The target is the bacterial autoinducer 2-degrading protein LsrG.

Target sequence: MFGILFRIEAQPGKYQELVDFMKWDGKVCRDQEPGTLRFEFYRDPKDENALYVYEAYRDTQAFEAHKNNAPFQRWISGLQAELGTNLKILFRGEAAWSPED

Starting minibinder: MVQELIERRERLIAAYRAGEDPEEVVRELEEVKSALLSLILNSPDGVDQLVVDLYMLVGRDIVDIRKEAERRRQ

Co-folded model of the target and the binder:
């Protein structure tokens, strides 16, 4: 199990659309991807135009399966550039402990 | 491996400017963008911010090319 935490800013006027995209991706992960263990996002208390996003995968194979979902394909094909900017990866690492241990 | 993706992007941008089919160029750029994301997420020790910035840049290329091609049809 590994997790990634990243921060992304919305393009001007695109905050709600970015939120709606993240909800869609999160719902698809929950409903269709048993290997995507967490998909959660949070407001940045210091920047109302930014989100923190946390994703956790059972392994790299689970992430490769995630690349087959419709939200991911739309993200790659244009929505990332239209909706988000200034992506920063805050950490990527293996779980020190998980409820599934 | 990152260098190979940098060079592939450069060739695709040059092909677009030389008049190659915008939809074919975009399809190949989407492959580059997906490969960059795989490097980011499949690297246990993390990646240089340069790789993330390149991923974002290729995303912009895709959108810009599509918008320009669409305007040319009008």
């Amino acid at each position: 199990m590994f997790g990634i935490l990243f921060r992304i800013e919305a393009q001007p006027g695109k905050y709600q659309e970015l939120v709606d995209f993240m909800k869609w991706d999160g719902k698809v992960c929950r409903d269709q991807e048993p290997g995507t263990l967490r998909f959660e996002f949070y407001r940045d208390p210091k920047d109302e135009n930014a989100l923190y996003v946390y994703e956790a995968y059972r392994d790299t194979q689970a992430f490769e399966a995630h690349k087959n979902n419709a939200p991911f394909q739309r993200w790659i094909s244009g929505l990332q550039a239209e909706l988000g900017t200034n992506l920063k990866i805050l950490f990527r690492g293996e779980a020190a402990w998980s409820p599934e241990d | 491996m990152v260098q190979e993706l940098i060079e592939r992007r450069e060739r695709l941008i040059a092909a677009y400017r030389a008049g190659e089919d915008p939809e074919e160029v975009v399809r190949e750029l989407e492959e580059v963008k997906s490969a960059l994301l795989s490097l980011i997420l499949n690297s246990p020790d993390g990646v240089d911010q340069l790789v993330v910035d390149l991923y974002m840049l290729v995303g912009r290329d895709i959108v810009d090319i599509r918008k320009e091609a669409e305007r040319r049809r009008q």

Every structure and binding outcome here comes from computer prediction, not measurement.

The first variant, L37E, is predicted to bind more weakly than the starting design. Leucine 37, on the binder's second helix, rests against the target's F63 and F72. With glutamate there, the complex cannot be modelled reliably. A charged group probably fits poorly against two aromatic rings, which offer little to replace the water it would shed. The start remains the running best.

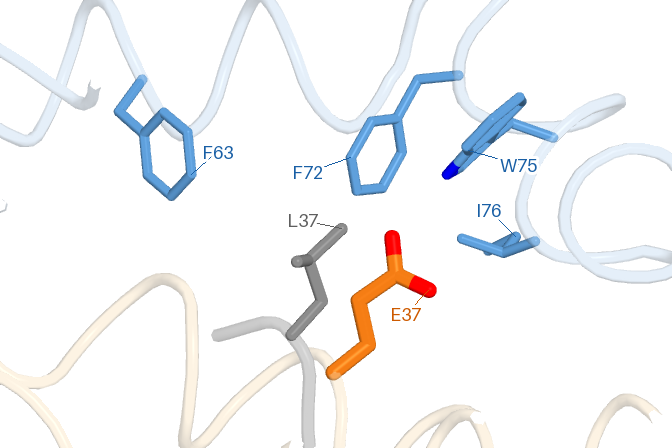
L37E by the target's F63, F72, W75 and I76, with the old side chain gray, the new one orange and target residues blue. Here and below, any dashes link polar atoms that lie close in one sampled model; the description keeps to bonds found in a majority of the models.

Y55L, on the binder's third helix, brings a large predicted loss and is dropped. The tyrosine donates or accepts a hydrogen bond at the target's W75 and leans on I76, while the variant has no dependable docked structure. Leucine gives up both the ring and the hydroxyl, so this change alone cannot say which matters.

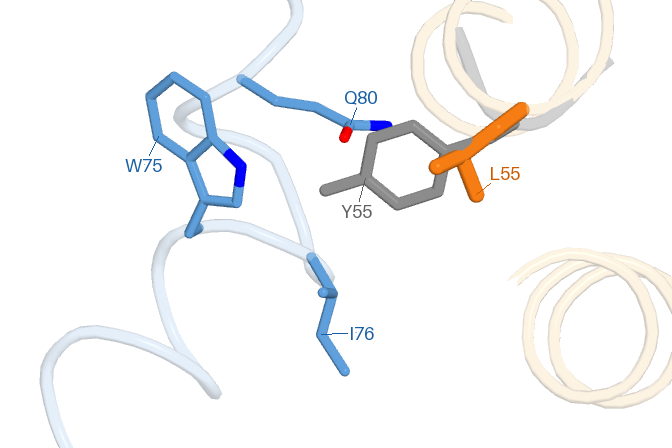
L at position 55 replacing Y (Y55L), near the target's W75, I76 and Q80.

L41I, on the second helix, greatly outperforms the start in silico. Leucine touches the target's I4 and F63, and its backbone hydrogen-bonds to R92. Isoleucine keeps all of that and adds the target's F2, although the binder's Y55 loses touch with I76. The two side chains are the same size but branch at different carbons, which suggests a better fit of shape to this hydrophobic patch. The variant becomes the running best.

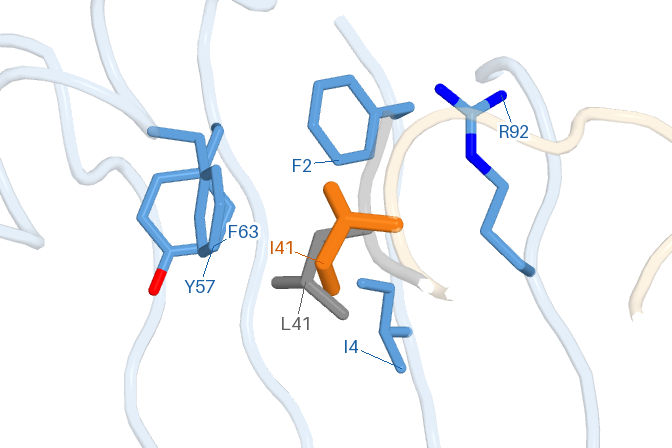
L41I among the target's F2, I4, Y57, F63 and R92.

P44F, in the loop after the binder's second helix, is predicted to diminish binding sharply. Proline only grazes the target's R92, whereas phenylalanine lies against it. The binder's V47 and Y55 also pick up the target's I89 and I76. These added contacts do not explain the result; perhaps the loop depends on proline's rigidity. The proline stays.

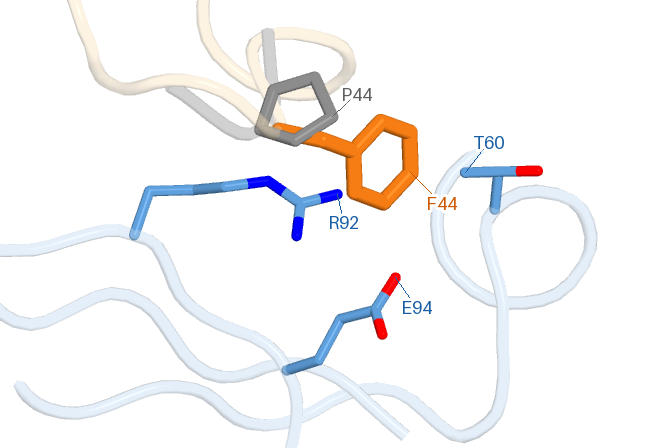
P44F near the target's T60, R92 and E94.

Next door, S43K leaves predicted binding about the same. Serine and lysine alike merely brush the target's R92, so this loop side chain seems to have little to do at the interface. Elsewhere, the binder's V47 and V52 reach the target's I89 and Y55 regains I76, to no net benefit. The running best keeps its serine.

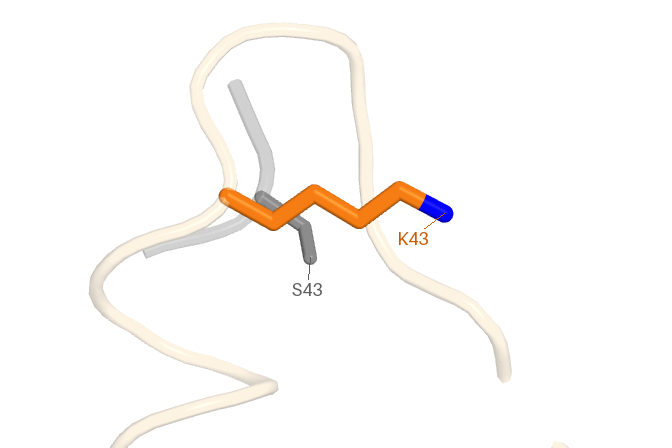
S43K, with no target residue close enough to draw.

With Y55F, the design is predicted to bind far more weakly. Phenylalanine retains the ring but lacks the hydroxyl for a hydrogen bond to the target's W75, and the binder's placement becomes uncertain. Leucine lacks that group too, so the two results together point to the hydroxyl as important. Tyrosine is retained.

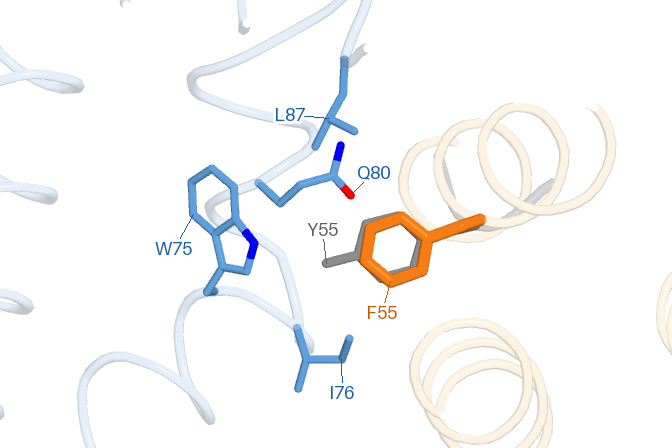
Y55F near the target's W75, I76, Q80 and L87.

Q49D, early in the binder's third helix, gives a predicted gain. Glutamine hydrogen-bonds to the backbone of the target's L87, while the shorter aspartate makes no consistent contact with the target, so the contacts do not account for the gain. Aspartate often stabilizes the start of a helix, which is one possible reason. The running best now carries L41I+Q49D.

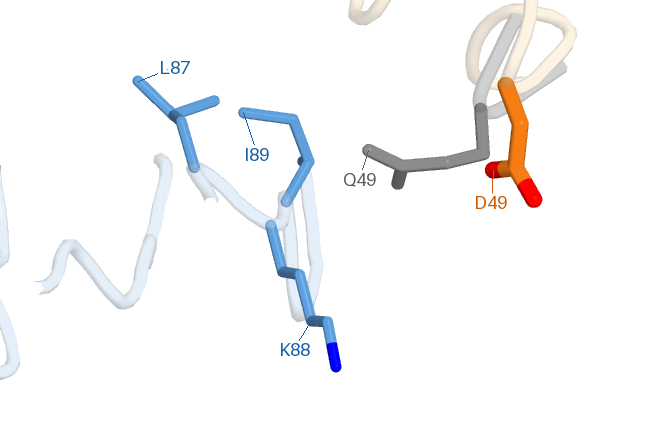
Q49D near the target's L87, K88 and I89.

On this new background, P44F underperforms in silico. Where proline skims the target's R92, the ring now meets both R92 and E94, and the binder's V47 reaches I89. However, the binder's nearby N42 loses its contact with the target's T60 and its hydrogen bond to E64. Both results for this change fit the idea that proline holds the loop in a useful shape, and it is kept.

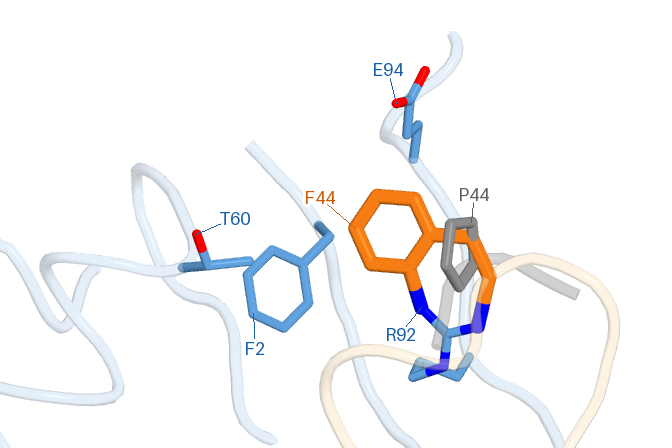
P44F near the target's F2, T60, R92 and E94.

A large predicted loss follows from I40P, late in the second helix. Isoleucine sits against the target's I89, but proline makes only a glancing contact with R92. The binder's I41 comes away from the target's I4 and F63 and meets R92 instead, and new hydrogen bonds from the binder's K33 and S34 do not compensate. Proline cannot donate a helical backbone hydrogen bond, so it probably distorts this stretch and pulls I41 out of place. The change is discarded.

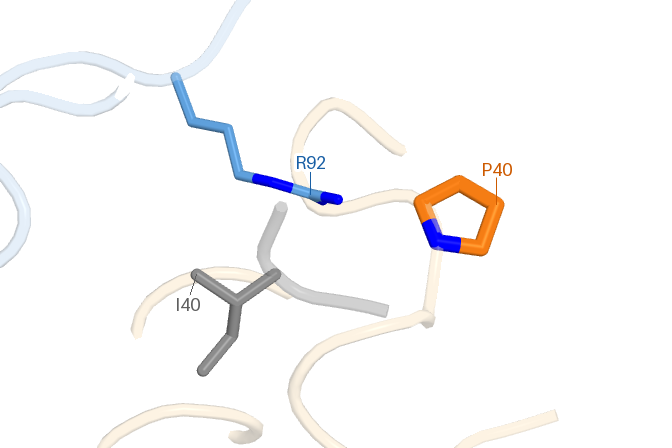
I40P near the target's R92, with the old binder laid onto the new pose.

L29H, earlier in the same helix, is predicted to diminish binding. Neither leucine nor histidine makes lasting contact with the target, and the only difference at the interface is a lost hydrogen bond between the binder's N42 and the target's E64. The effect is probably indirect, with the more polar histidine perhaps unsettling the binder's own packing. Leucine stays.

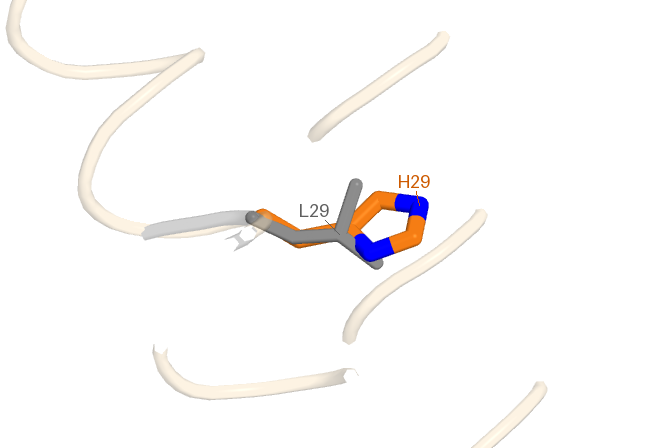
L29H, with no target residue near enough to draw.

G59S, on the third helix, underperforms badly in silico and is set aside. Glycine lies just within reach of the target's Q80 and A81, and the serine variant yields no trustworthy complex. The helix may pass so close to the target here that even a small side chain gets in the way.

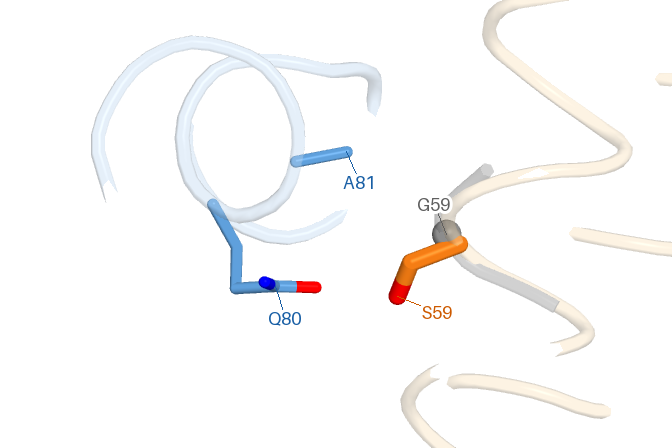
G59S near the target's Q80 and A81, with the variant laid onto the earlier design's pose.

L37K is predicted to bind much more weakly than the running best. Leucine's contacts with the target's F63 and F72 again give way to an unreliable model. Charges of both signs have now fared poorly here, which suggests that this aromatic patch needs a nonpolar partner. Leucine is kept.

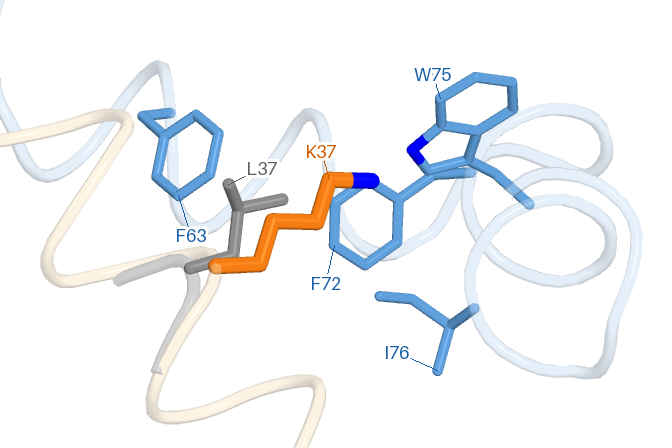
L37K by the target's F63, F72, W75 and I76, with the variant laid onto the earlier design's pose.

For I62V, on the third helix, the result is a predicted loss. Isoleucine lightly touches the target's I76 and S77, while valine, one carbon shorter, reaches only S77. That carbon may help fill the edge of the interface or support the binder's fold, though such faint contacts are thin evidence. The change is not carried forward.

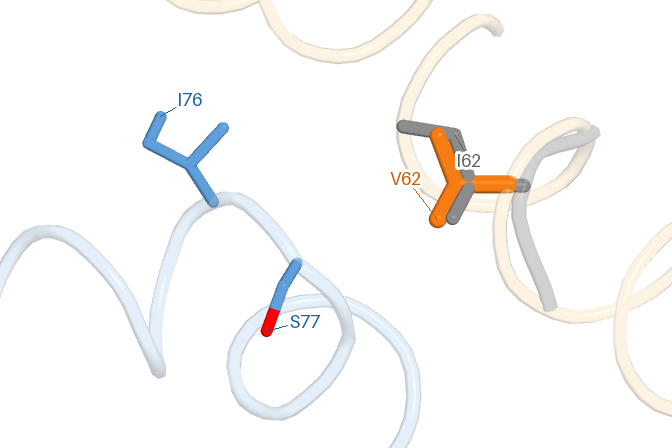
I62V beside the target's I76 and S77.

The reversion I41L is predicted to diminish binding greatly. Leucine still meets the target's I4 and F63, but the F2 contact and the backbone hydrogen bond to R92 disappear. The binder's S38 and N42 also lose their hydrogen bonds to the target's E64, and N42 leaves T60. Isoleucine appears to seat this whole end of the helix better than leucine does, and it stays.

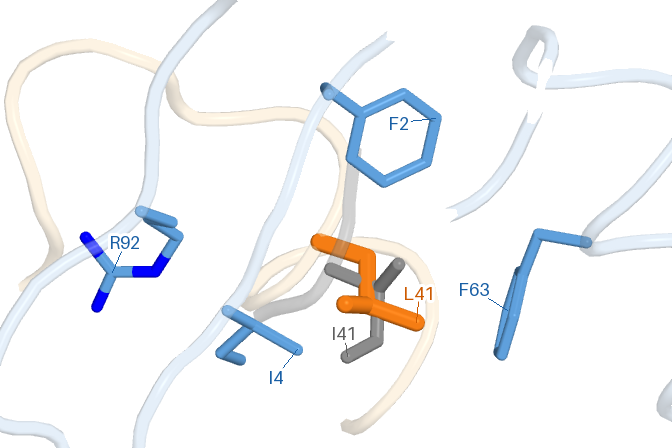
I41L among the target's F2, I4, F63 and R92.

M56I, on the third helix, produces a large predicted loss. Methionine nestles against the target's Q80, T85 and L87, whereas isoleucine misses T85 and only brushes the other two. The binder's K33 also stops resting on Q80, and N42 loses its bond to E64. A long, flexible chain probably reaches into this site in a way that a shorter, branched one cannot. The running best is unchanged.

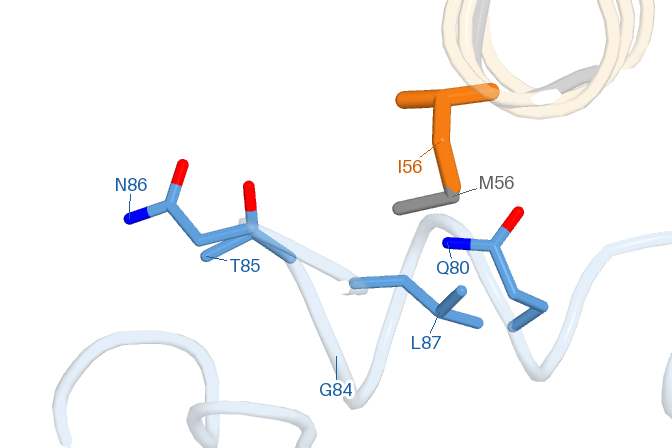
M56I near the target's Q80, G84, T85, N86 and L87.

S34W, on the second helix, falls far below the running best in silico. Serine hydrogen-bonds to the target's K67, and tryptophan instead spreads over K67, F72, Q73 and I76. The binder's Y55 and V63 gain contacts, but its E30 loses the target's I76, K33 stops resting on Q80, and S38 loses its bond to E64. The bulky ring seems to displace its helical neighbors, so serine is retained.

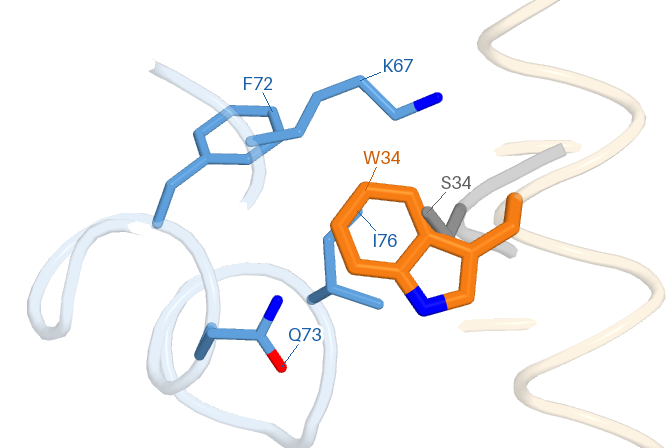
S34W by the target's K67, F72, Q73 and I76.

N42L, at the end of the second helix, is predicted to boost binding. Asparagine touches the target's T60 and hydrogen-bonds to E64. Leucine gives up that bond, keeps T60 and adds F2 and F63. The binder's S34 and S38 lose hydrogen bonds to the target's K67 and E64, and L37 loses F63. Covering more of the hydrophobic patch beside the binder's I41 apparently outweighs these costs. The running best becomes L41I+N42L+Q49D.

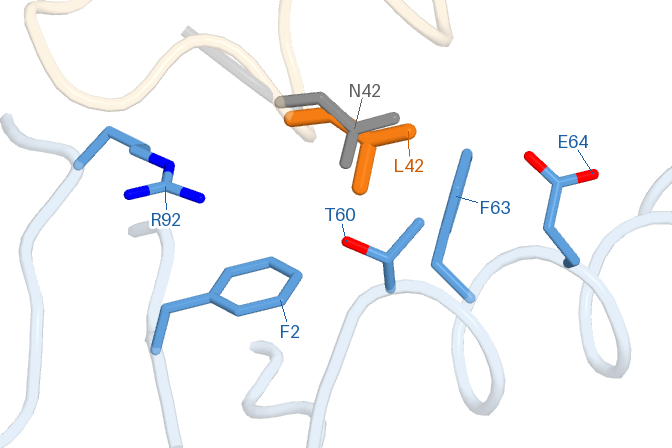
N42L among the target's F2, T60, F63, E64 and R92.

I41F makes no appreciable difference to predicted binding. Phenylalanine keeps the target's I4 and F63 and the backbone bond to R92, while trading F2 for E55 and Y57. The binder's S34 also regains its bond to K67. The trade may be even because the binder's L42 now covers F2. Isoleucine remains in place.

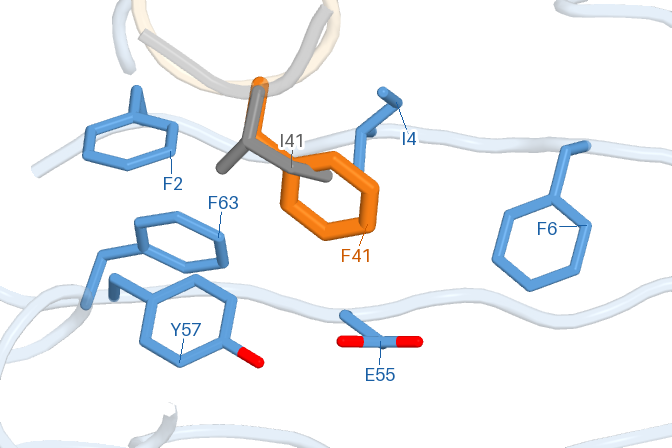
I41F among the target's F2, I4, F6, E55, Y57 and F63.

I41H is likewise predicted to bind about as tightly as the running best. Histidine loses the target's F2 and I4 but keeps F63 and the backbone bond to R92, and it adds contact with Y57 and a hydrogen bond to E55. A polar ring seems acceptable here because it finds a polar partner. With no advantage, it is not adopted.

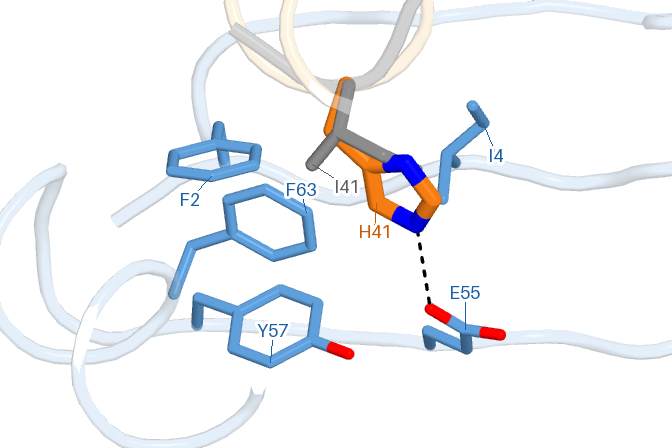
I41H among the target's F2, I4, E55, Y57 and F63.

The overall best design is L41I+N42L+Q49D. It has a confidently modelled interface and is predicted to bind far more tightly than the start.

Final sequence: MVQELIERRERLIAAYRAGEDPEEVVRELEEVKSALLSLIILSPDGVDDLVVDLYMLVGRDIVDIRKEAERRRQ

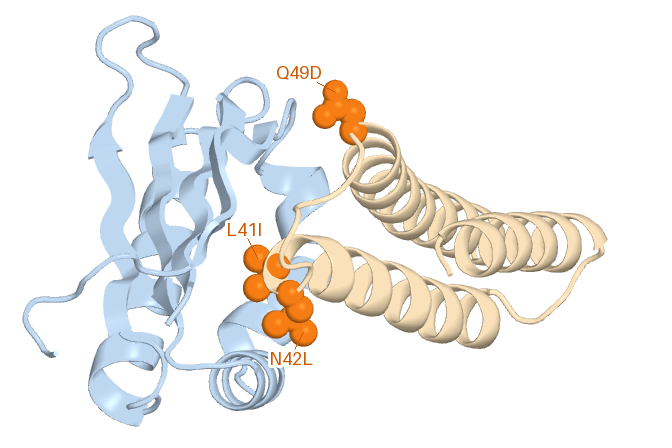
The whole final complex, with the target pale blue, the binder pale orange and the side chains that differ from the start as orange spheres.

Against LsrG, the predictions favor a second helix that covers the target's F2, I4, F63 and F72 with well-fitted, mostly nonpolar side chains. That means leucine at binder position 37, isoleucine at 41 and leucine at 42, with I40 against the target's I89 and the backbone at 41 bonded to R92. Isoleucine clearly beats leucine at 41 in silico, and with L42 present, phenylalanine or histidine does about as well by reaching the target's E55 and Y57.

On the third helix, the predictions favor tyrosine at 55 for its hydrogen bond to the target's W75, methionine at 56 to reach Q80, T85 and L87, glycine at 59 and isoleucine at 62. Aspartate is preferred to glutamine at 49, for reasons the contacts leave open. The binder's E30, K33, S38, V52, V63 and R66 also meet the target, but no variant tests them.

The predictions argue against charge at binder position 37, a bulky ring at 34, proline at 40, histidine at 29 and phenylalanine in place of the loop proline at 44. Extra contact alone is a poor guide: the enlarged side chains at 34 and 44 touch more of the target, yet both are predicted to weaken binding.